# Substitutions in an antibody Fv against an archaeal winged helix protein

An arginine projects from a helix of the target, a winged helix DNA-binding domain-containing protein from Archaea, into a pair of light-chain aspartates on the starting Fv. All structures and outcomes here are computed, and none has been tested experimentally.

Target: MSTNQILDEIIKGTEKINSKVCSLNRSLLLALCYYFIDGIQFRELKTALNISDGNLSSNLRVLTKVDYLKEEETIMDKKKIKYFSITKSGKRELKKILNWMELINKLLEEDKNETEL

Starting Fv: VH: QVQLVQSGAEVKETGESLNISCKVSGNSSTFYEISWVRQMPGNGLEWMGRINPISSSINYRPSFQGHVTISADKSTSTAYLQWRSLKASDTAMYYCARFQVNFSREDGEITADNIWGQGTMVTVSS VL: EIVMTQSPLTLPVTPGAPASISCRSSQSVLSWDGLEDLDWYLQKPGQSPQLLIYLADNRNSGVPDRFSGSGSGTDFTLKISRVEAEDVGVYYCMQSLDDVDFGQGTRLEIK

Modelled complex:
Amino acid sequence: MSTNQILDEIIKGTEKINSKVCSLNRSLLLALCYYFIDGIQFRELKTALNISDGNLSSNLRVLTKVDYLKEEETIMDKKKIKYFSITKSGKRELKKILNWMELINKLLEEDKNETEL
Amino acid sequence: QVQLVQSGAEVKETGESLNISCKVSGNSSTFYEISWVRQMPGNGLEWMGRINPISSSINYRPSFQGHVTISADKSTSTAYLQWRSLKASDTAMYYCARFQVNFSREDGEITADNIWGQGTMVTVSS
Amino acid sequence: EIVMTQSPLTLPVTPGAPASISCRSSQSVLSWDGLEDLDWYLQKPGQSPQLLIYLADNRNSGVPDRFSGSGSGTDFTLKISRVEAEDVGVYYCMQSLDDVDFGQGTRLEIK
């Protein structure tokens, strides 16, 4: 694949990504919820991202509203505990983001080969 | 069981530097956030800041930012509190602490893992 | 920064009598996950603080059941149903929603 073909695919790839949910924190939330198949708790996400309660809740609200994450509850010691898992549509969106990054990586490898020659 | 073991008491003069330590011992998988708390003589508890050694994130209470340095060494599971130039007003007891709540879906239980070091007394004479 | 205000600051109590300590926060300490990030500590003379209550009303392991916590939002209370001599010390409320803030402390004394 030529450099111009890779650039064209990168630009087309950005059009397929949901720009309202493509941010570092939201992409990381999708990846964490993908890795933890059984779900991950709000506090675990808050610690992992090292962000405020309000910042995390805002990001989770966006992702649940678009059906990329699912919120579930359980009872522990008479308290409701919230946890989150990735949906099928969330997995598809994460894969679009990862594919876009792979195309960028291919461009960097072509540039490296041209520089070394 | 996890313990926080602090370095020994310090007697210093104004203008000297100081580095005190807090070692996490026990289960190494539990080296998460460590906070530093100051208690001036005859006074209450005052949170200074925290470090997450996994993410390398450091958060300071604004009144302490620039006056102390919080750091950690993940390889030794040790957190540090450092002064470049001590003041007489730095005379205090310094605690490291871990503030953690654990949720066990398997057991259906919530537990607290709030652990304090034994404290390091720092005395600064002019 | 959340200002934590305790009342009273000094609490003289007859042995065996009940005691109540109030903690009021300048902002809600309710996490979006529905849990109150409010703890209570006792610092006995010459000791590190020890946890009594976490998440507003959960008693820590090994803490006698004469200690109980209650409250929500900005208003919290620690109750001791029957004060014993070993309960002497300074009680602190602590919020940990994002940063950490302590109340001024309540010195419990036997009169």
């Amino acid at each position: 694949m030529s450099t111009n073909q890779i650039l064209d695919e990168i630009i087309k790839g950005t059009e397929k990504i949901n720009s309202k949910v493509c941010s570092l924190n939201r992409s990381l939330l999708l990846a964490l919820c993908y890795y933890f198949i059984d779900g991950i708790q709000f506090r675990e996400l808050k610690t992992a991202l090292n962000i405020s309660d309000g910042n995390l809740s805002s990001n989770l609200r966006v992702l649940t509203k678009v059906d990329y994450l699912k919120e579930e509850e359980t009872i522990m010691d008479k308290k409701k505990i919230k946890y989150f898992s990735i949906t099928k549509s969330g997995k598809r969106e994460l894969k679009k983001i990862l594919n876009w990054m792979e195309l960028i990586n291919k461009l960097l490898e072509e540039d490296k080969n041209e520089t070394e020659l | 069981q996890v313990q926080l073991v602090q370095s020994g008491a310090e007697v210093k003069e104004t203008g000297e530097s100081l580095n005190i330590s807090c070692k996490v011992s026990g289960n190494s998988s539990t080296f998460y956030e460590i906070s530093w708390v100051r208690q001036m003589p005859g006074n209450g508890l005052e949170w200074m800041g925290r470090i997450n050694p996994i993410s390398s994130s450091i958060n300071y209470r604004p009144s302490f930012q620039g006056h102390v340095t919080i750091s950690a060494d993940k390889s030794t599971s040790t957190a540090y509190l450092q002064w470049r130039s001590l003041k007489a007003s730095d005379t205090a007891m310094y605690y490291c602490a871990r503030f953690q709540v654990n949720f066990s879906r398997e057991d259906g239980e919530i537990t607290a893992d709030n652990i304090w070091g034994q404290g390091t007394m720092v005395t600064v004479s002019s | 920064e959340i200002v934590m205000t305790q009342s009273p600051l000094t609490l003289p109590v007859t042995p065996g009598a009940p005691a109540s300590i109030s903690c009021r926060s300048s902002q809600s300490v309710l996490s979006w996950d529905g849990l109150e990030d409010l703890d209570w500590y006792l610092q006995k003379p010459g000791q590190s603080p020890q946890l009594l209550i976490y998440l507003a009303d959960n008693r820590n392991s090994g803490v006698p059941d004469r200690f109980s916590g209650s409250g929500s939002g900005t208003d919290f209370t620690l109750k001791i149903s029957r004060v014993e001599a070993e309960d002497v010390g300074v009680y602190y409320c602590m919020q940990s929603l994002d940063d950490v803030d302590f109340g001024q402390g309540t010195r419990l004394e036997i009169k």

Numbering runs sequentially along each chain. Binder residues are marked heavy or light, and unmarked residues, like that arginine, R43, are the target's. Each variant is compared with the parent sequence, the best design so far.

## Heavy E33Q + D107G + G108I

The heavy E33Q + D107G + G108I form is predicted to grip the target far more tightly. In CDR-H1, heavy E33 only brushes N50, whereas glutamine hydrogen-bonds to it and packs on T47, perhaps because an uncharged side chain settles there more easily. Nearby, heavy F31 gains F36, T47 and A48. In CDR-H3, heavy I108 adds packing on M76, while heavy 107 stays unengaged. The substitutions share the credit and become part of the parent sequence.

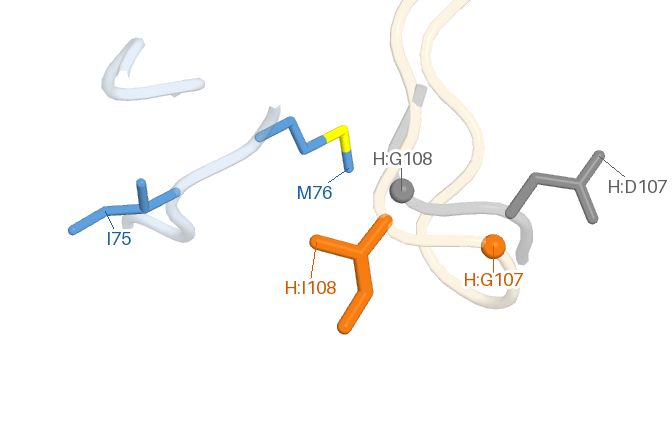
Heavy G108I + D107G near I75 and M76, with old side chains gray, new ones orange and target residues blue. Each close-up shows one of several predicted models, with close polar atoms joined by dashes; the text goes by what most predictions agree on, which may be fewer bonds.

## Light W32Y + L35F

Owing to light W32Y + L35F, the modelled complex strengthens. In CDR-L1, tyrosine keeps tryptophan's packing on F42 and S57 and its backbone hydrogen bond to D53, but loses F84. Light F35 keeps leucine's contact with K79 and drops R43. These contacts don't explain the gain. Both substitutions carry forward.

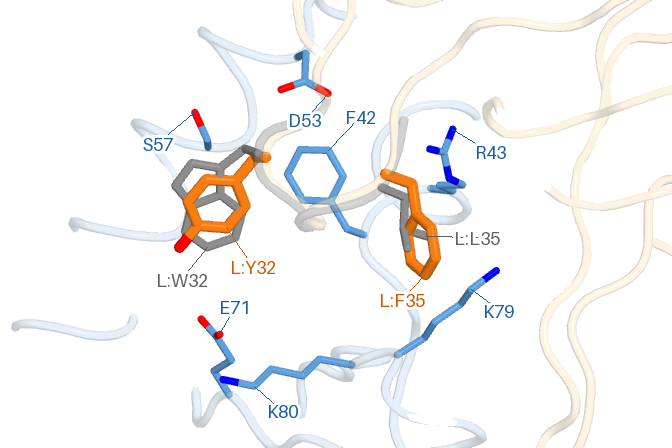
Light W32Y + L35F with F42, R43, D53, S57 and K79.

## Light S31K + D37Q + L55R

The light S31K + D37Q + L55R variant loses much of its predicted affinity, and no reliable pose emerges. In the parent sequence, light S31 hydrogen-bonds to D53, light D37 salt-bridges R43, and light L55 grazes R43. Removing an acid and adding bases near that arginine plausibly causes repulsion.

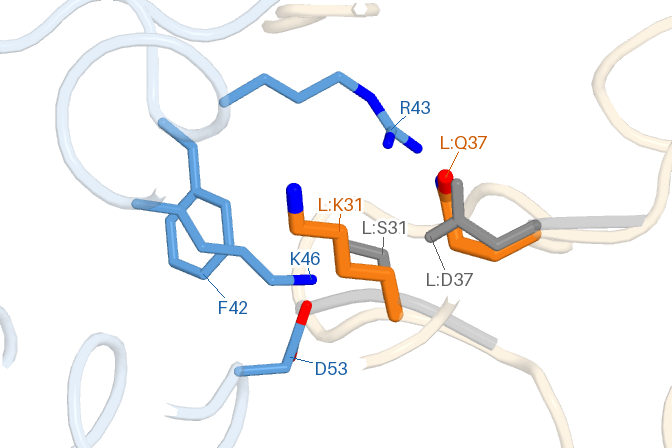
Light S31K + D37Q laid onto the parent's pose, beside R43, K46 and D53.

## Light F35Y + L55E

The light F35Y + L55E form is expected to grip far less tightly, and its placement is uncertain. Light F35 normally rests against K79, with light L55 at the edge of R43. The new hydroxyl or carboxylate may be costly to bury, even near basic residues, but the pair can't be separated.

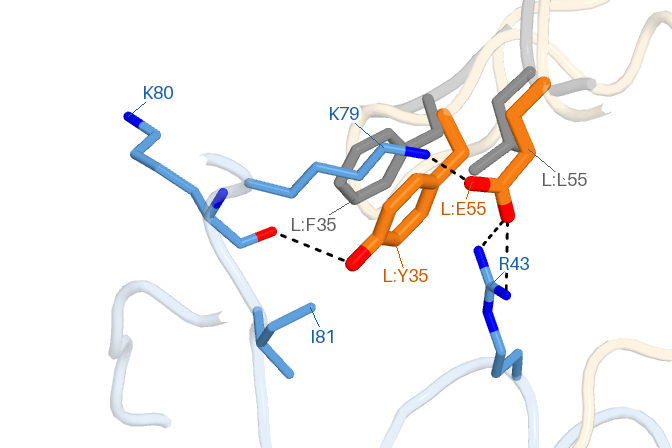
Light F35Y + L55E near R43, K79 and I81.

## Heavy R50Y + S104G, light L97F

With heavy R50Y + S104G and light L97F, the computed complex holds about as before. Heavy Y50 turns a glancing contact with N50 into a hydrogen bond, heavy G104 skims Q41 and M76, and heavy R105 gains a salt bridge to E44. Light F97 keeps leucine's packing on D53 and backbone bond to K46. However, heavy I110 leaves M76, and light D98 leaves S52 and D53. Gains and losses seem to cancel, and the parent sequence stays.

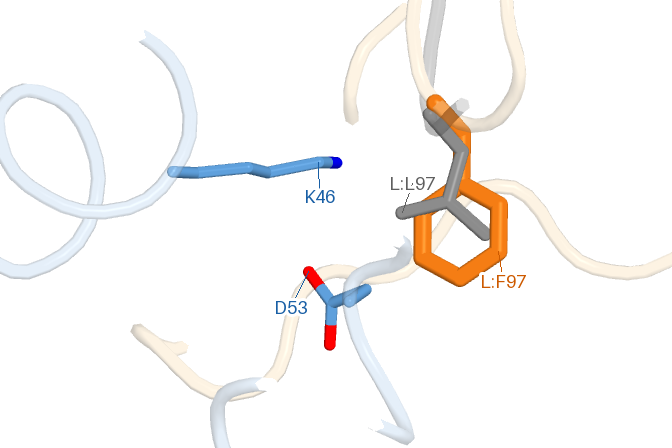
Light L97F beside K46 and D53.

## Heavy E109I + I110V, light D33Y

The heavy E109I + I110V plus light D33Y variant drops sharply in predicted affinity, with no dependable pose. Light D33 had packed on F42 and salt-bridged R43, and tyrosine cannot supply that charge. Valine also shortens heavy I110, which had covered M76 and I81. Either seems a likelier cause than replacing the peripheral heavy E109.

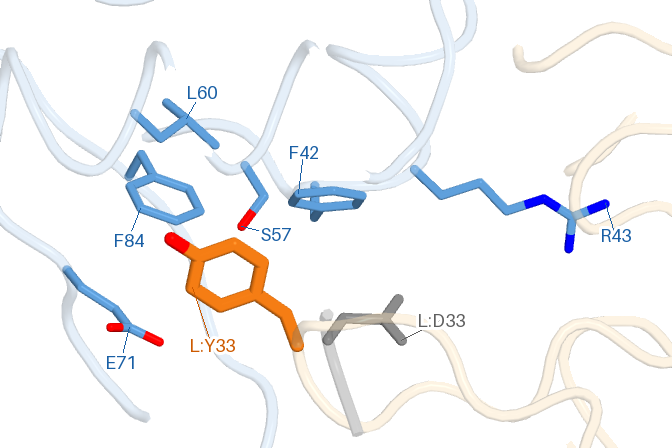
Light D33Y near F42, R43 and S57.

## Heavy F31I + E106D, light D33E + L55V

The heavy F31I + E106D plus light D33E + L55V form has a much weaker predicted grip. Heavy I31 retains F36, T47 and A48 but loses L32. Light E33 preserves the R43 salt bridge and reaches I81 and K82, while light S31 loses D53 and light D57 loses K79. The longer acid may displace CDR-L1, so charge alone may not suffice. Heavy 106 and light 55 make little contact in either form.

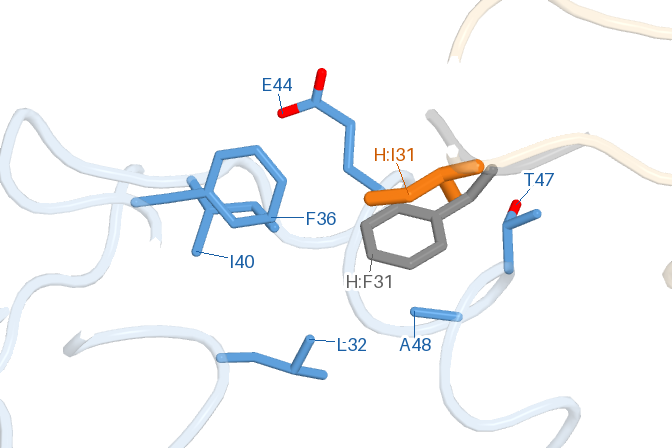
Heavy F31I among L32, F36, T47 and A48.

## Heavy F103I, light L55A

With heavy F103I and light L55A, the modelled complex is about as stable as before. Isoleucine reproduces phenylalanine's packing on Q41 and I81 and its backbone bond to Q41, so the ring appears optional. Light A55 gives up only a faint touch on R43. Neither is kept.

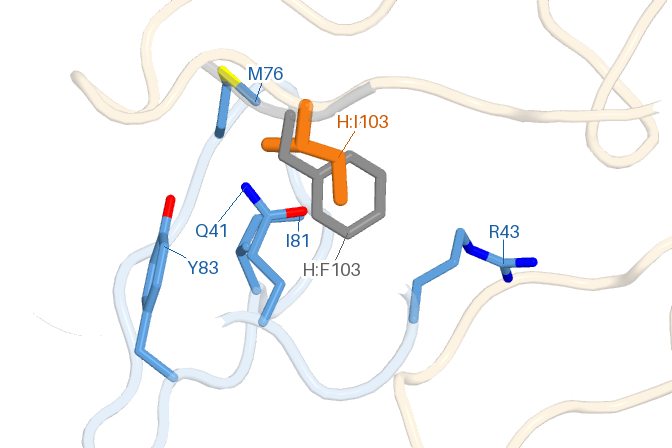
Heavy F103I beside Q41, R43 and I81.

## Heavy Q33L + N102D + E106S + T111S

The heavy Q33L + N102D + E106S + T111S variant gains predicted affinity. Leucine trades glutamine's hydrogen bond to N50 for packing, and still rests on T47. In CDR-H2, heavy N52 now bonds to the A48 backbone and the heavy S57 backbone to N50. Heavy R105 pairs with E44, though heavy I108 slips off M76. The other substituted residues have no stable contacts, so any effect of theirs is probably indirect. This becomes the parent sequence.

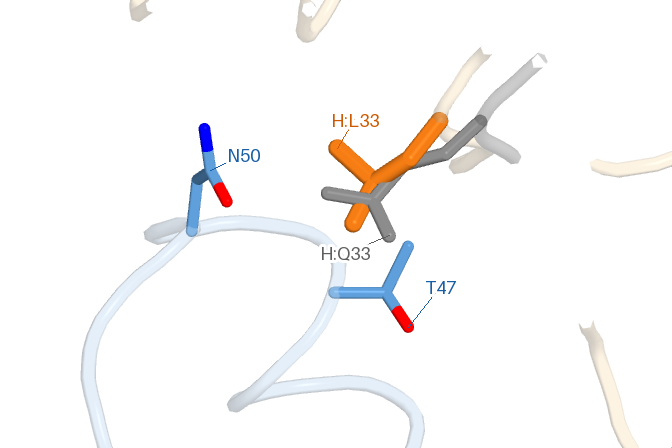
Heavy Q33L against T47 and N50.

## Heavy R105M, light D98A

The heavy R105M plus light D98A form is predicted to grip less tightly. Methionine packs on M76 and Y83 but forfeits arginine's E44 salt bridge and hydrogen bond to the G39 backbone. Alanine abandons light D98's contacts with S52 and the D53 backbone. The new packing apparently cannot repay these polar losses.

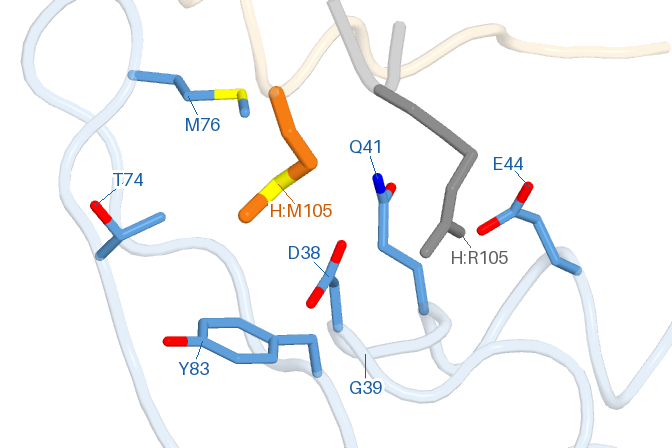
Heavy R105M with G39, E44, M76 and Y83.

## Heavy Y32F + N52A, light L97A

Owing to heavy Y32F + N52A and light L97A, the computed complex weakens greatly. Heavy 32 just grazes T47 either way, but heavy A52 cannot bond to the A48 backbone. Light A97 keeps its backbone bond to K46 yet stops packing on D53. Light D98 disengages and heavy F103 loses its bond to Q41, suggesting that the trimming loosens neighboring contacts.

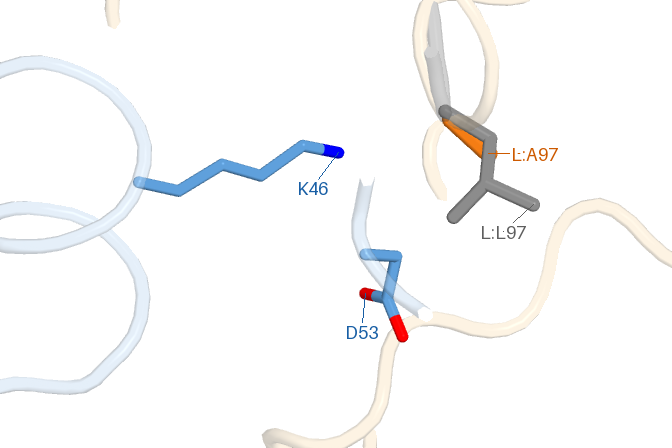
Light L97A beside K46 and D53.

## Heavy L33F, light Y32V + D37G + L97G

The heavy L33F plus light Y32V + D37G + L97G variant loses a great deal of predicted affinity. Heavy F33 still packs on T47 and N50, but heavy R50 and S57 lose hydrogen bonds to N50. Light V32 keeps F42 and D53 while losing S57 and the hydrogen bond that tyrosine makes to E71 in this parent. The glycines remove an R43 salt bridge at light 37 and D53 packing at light 97. The damage is probably cumulative.

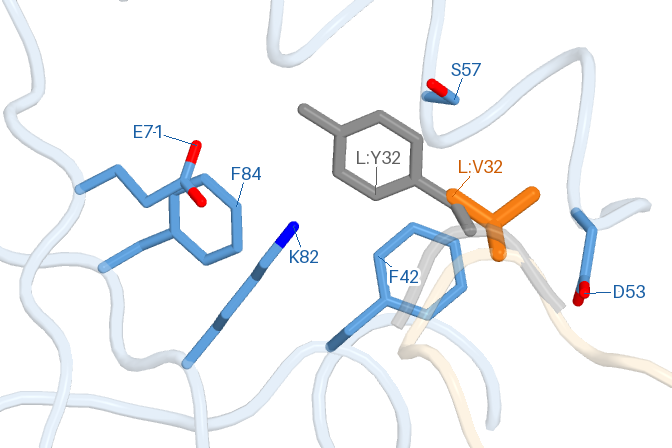
Light Y32V with F42, D53, S57 and E71.

## Heavy L33Y + F103I, light S31K + F35D

The heavy L33Y + F103I plus light S31K + F35D form is expected to grip far less tightly, and cannot be placed with confidence. Heavy F103I was tolerated earlier, so suspicion falls elsewhere. Lysine again replaces the small serine that bonds to D53, aspartate removes the ring lying on K79 and I81, and tyrosine may crowd T47 and N50.

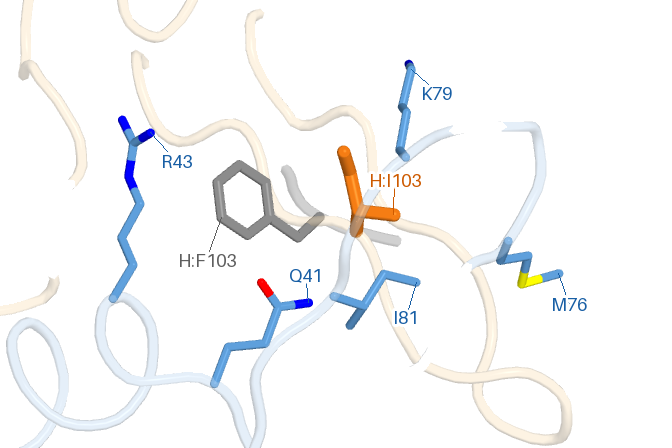
Heavy F103I near Q41, R43 and I81.

## Light D33T + F35R

With light D33T + F35R, the modelled complex weakens markedly. Threonine keeps F42 but loses the R43 salt bridge. Arginine still packs on K79 and bonds to the K80 backbone, but gives up I81. Although light D37 gains a salt bridge to K46, making this loop more positive probably suits the basic surface poorly.

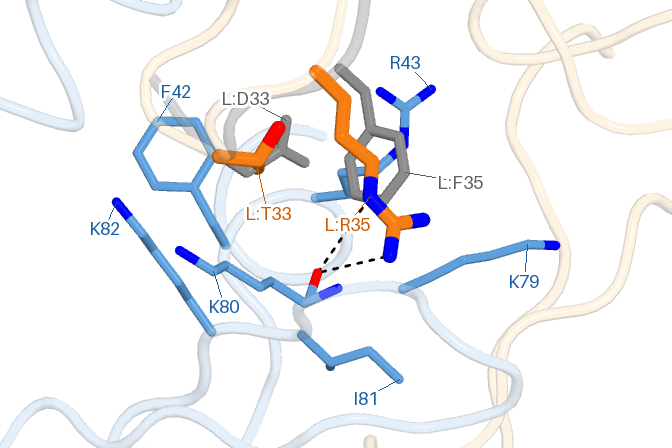
Light D33T + F35R with F42, R43, K79, K80 and I81.

## Heavy L33Q + I58T + I108G

The heavy L33Q + I58T + I108G variant roughly keeps its predicted affinity. Glutamine packs on T47 as leucine does, and hydrogen-bonds to its backbone and to N50. Heavy 58 only skims N50 either way. Heavy G108 swaps faint contacts with M76 and D77 for a backbone bond to D77. Neither heavy L33 nor I108 looks essential, and the parent sequence stands.

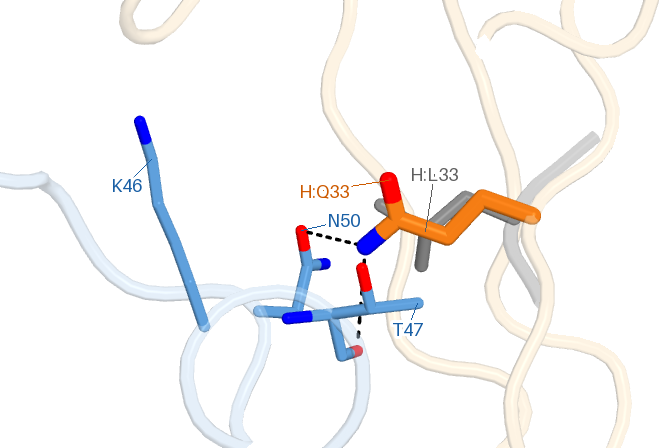
Heavy L33Q beside K46, T47 and N50.

## What the target wants

The best design carries heavy E33L + N102D + E106S + D107G + G108I + T111S and light W32Y + L35F. Its predicted binding is far stronger than the start's, with a confidently modelled interface.

Final Fv: VH: QVQLVQSGAEVKETGESLNISCKVSGNSSTFYLISWVRQMPGNGLEWMGRINPISSSINYRPSFQGHVTISADKSTSTAYLQWRSLKASDTAMYYCARFQVDFSRSGIEISADNIWGQGTMVTVSS VL: EIVMTQSPLTLPVTPGAPASISCRSSQSVLSYDGFEDLDWYLQKPGQSPQLLIYLADNRNSGVPDRFSGSGSGTDFTLKISRVEAEDVGVYYCMQSLDDVDFGQGTRLEIK

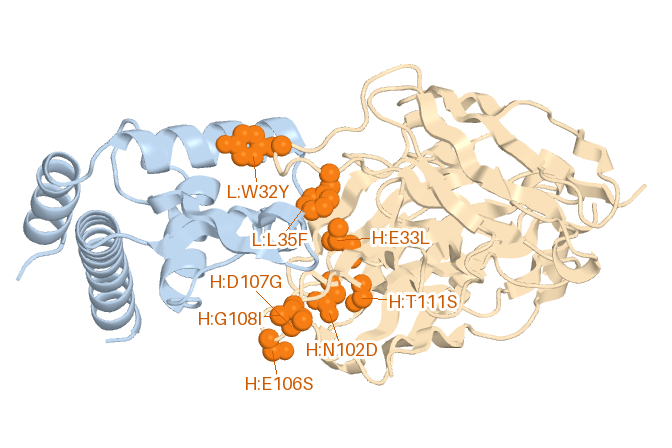
The final complex, target pale blue and binder pale orange, with side chains changed from the start as orange spheres.

Most substitutions come in groups, so these preferences are inferences. The predictions favor aspartates at light 33 and 37 facing R43, and at light 57 facing K79. Around them, they favor tyrosine at light 32 on F42, phenylalanine at light 35 on K79 and I81, serine at light 31 for D53, and a sizeable hydrophobic residue at light 97.

On the heavy chain, they favor phenylalanine at 31 against L32 and F36, leucine or glutamine at 33 on T47 and N50, and asparagine at 52 for the A48 backbone. CDR-H3 does well with phenylalanine or isoleucine at 103, arginine at 105 for E44, and isoleucine at 110 on M76 and I81.

They disfavor added positive charge near R43 and K79, polar groups at light 35, and trimming contact residues to alanine or glycine.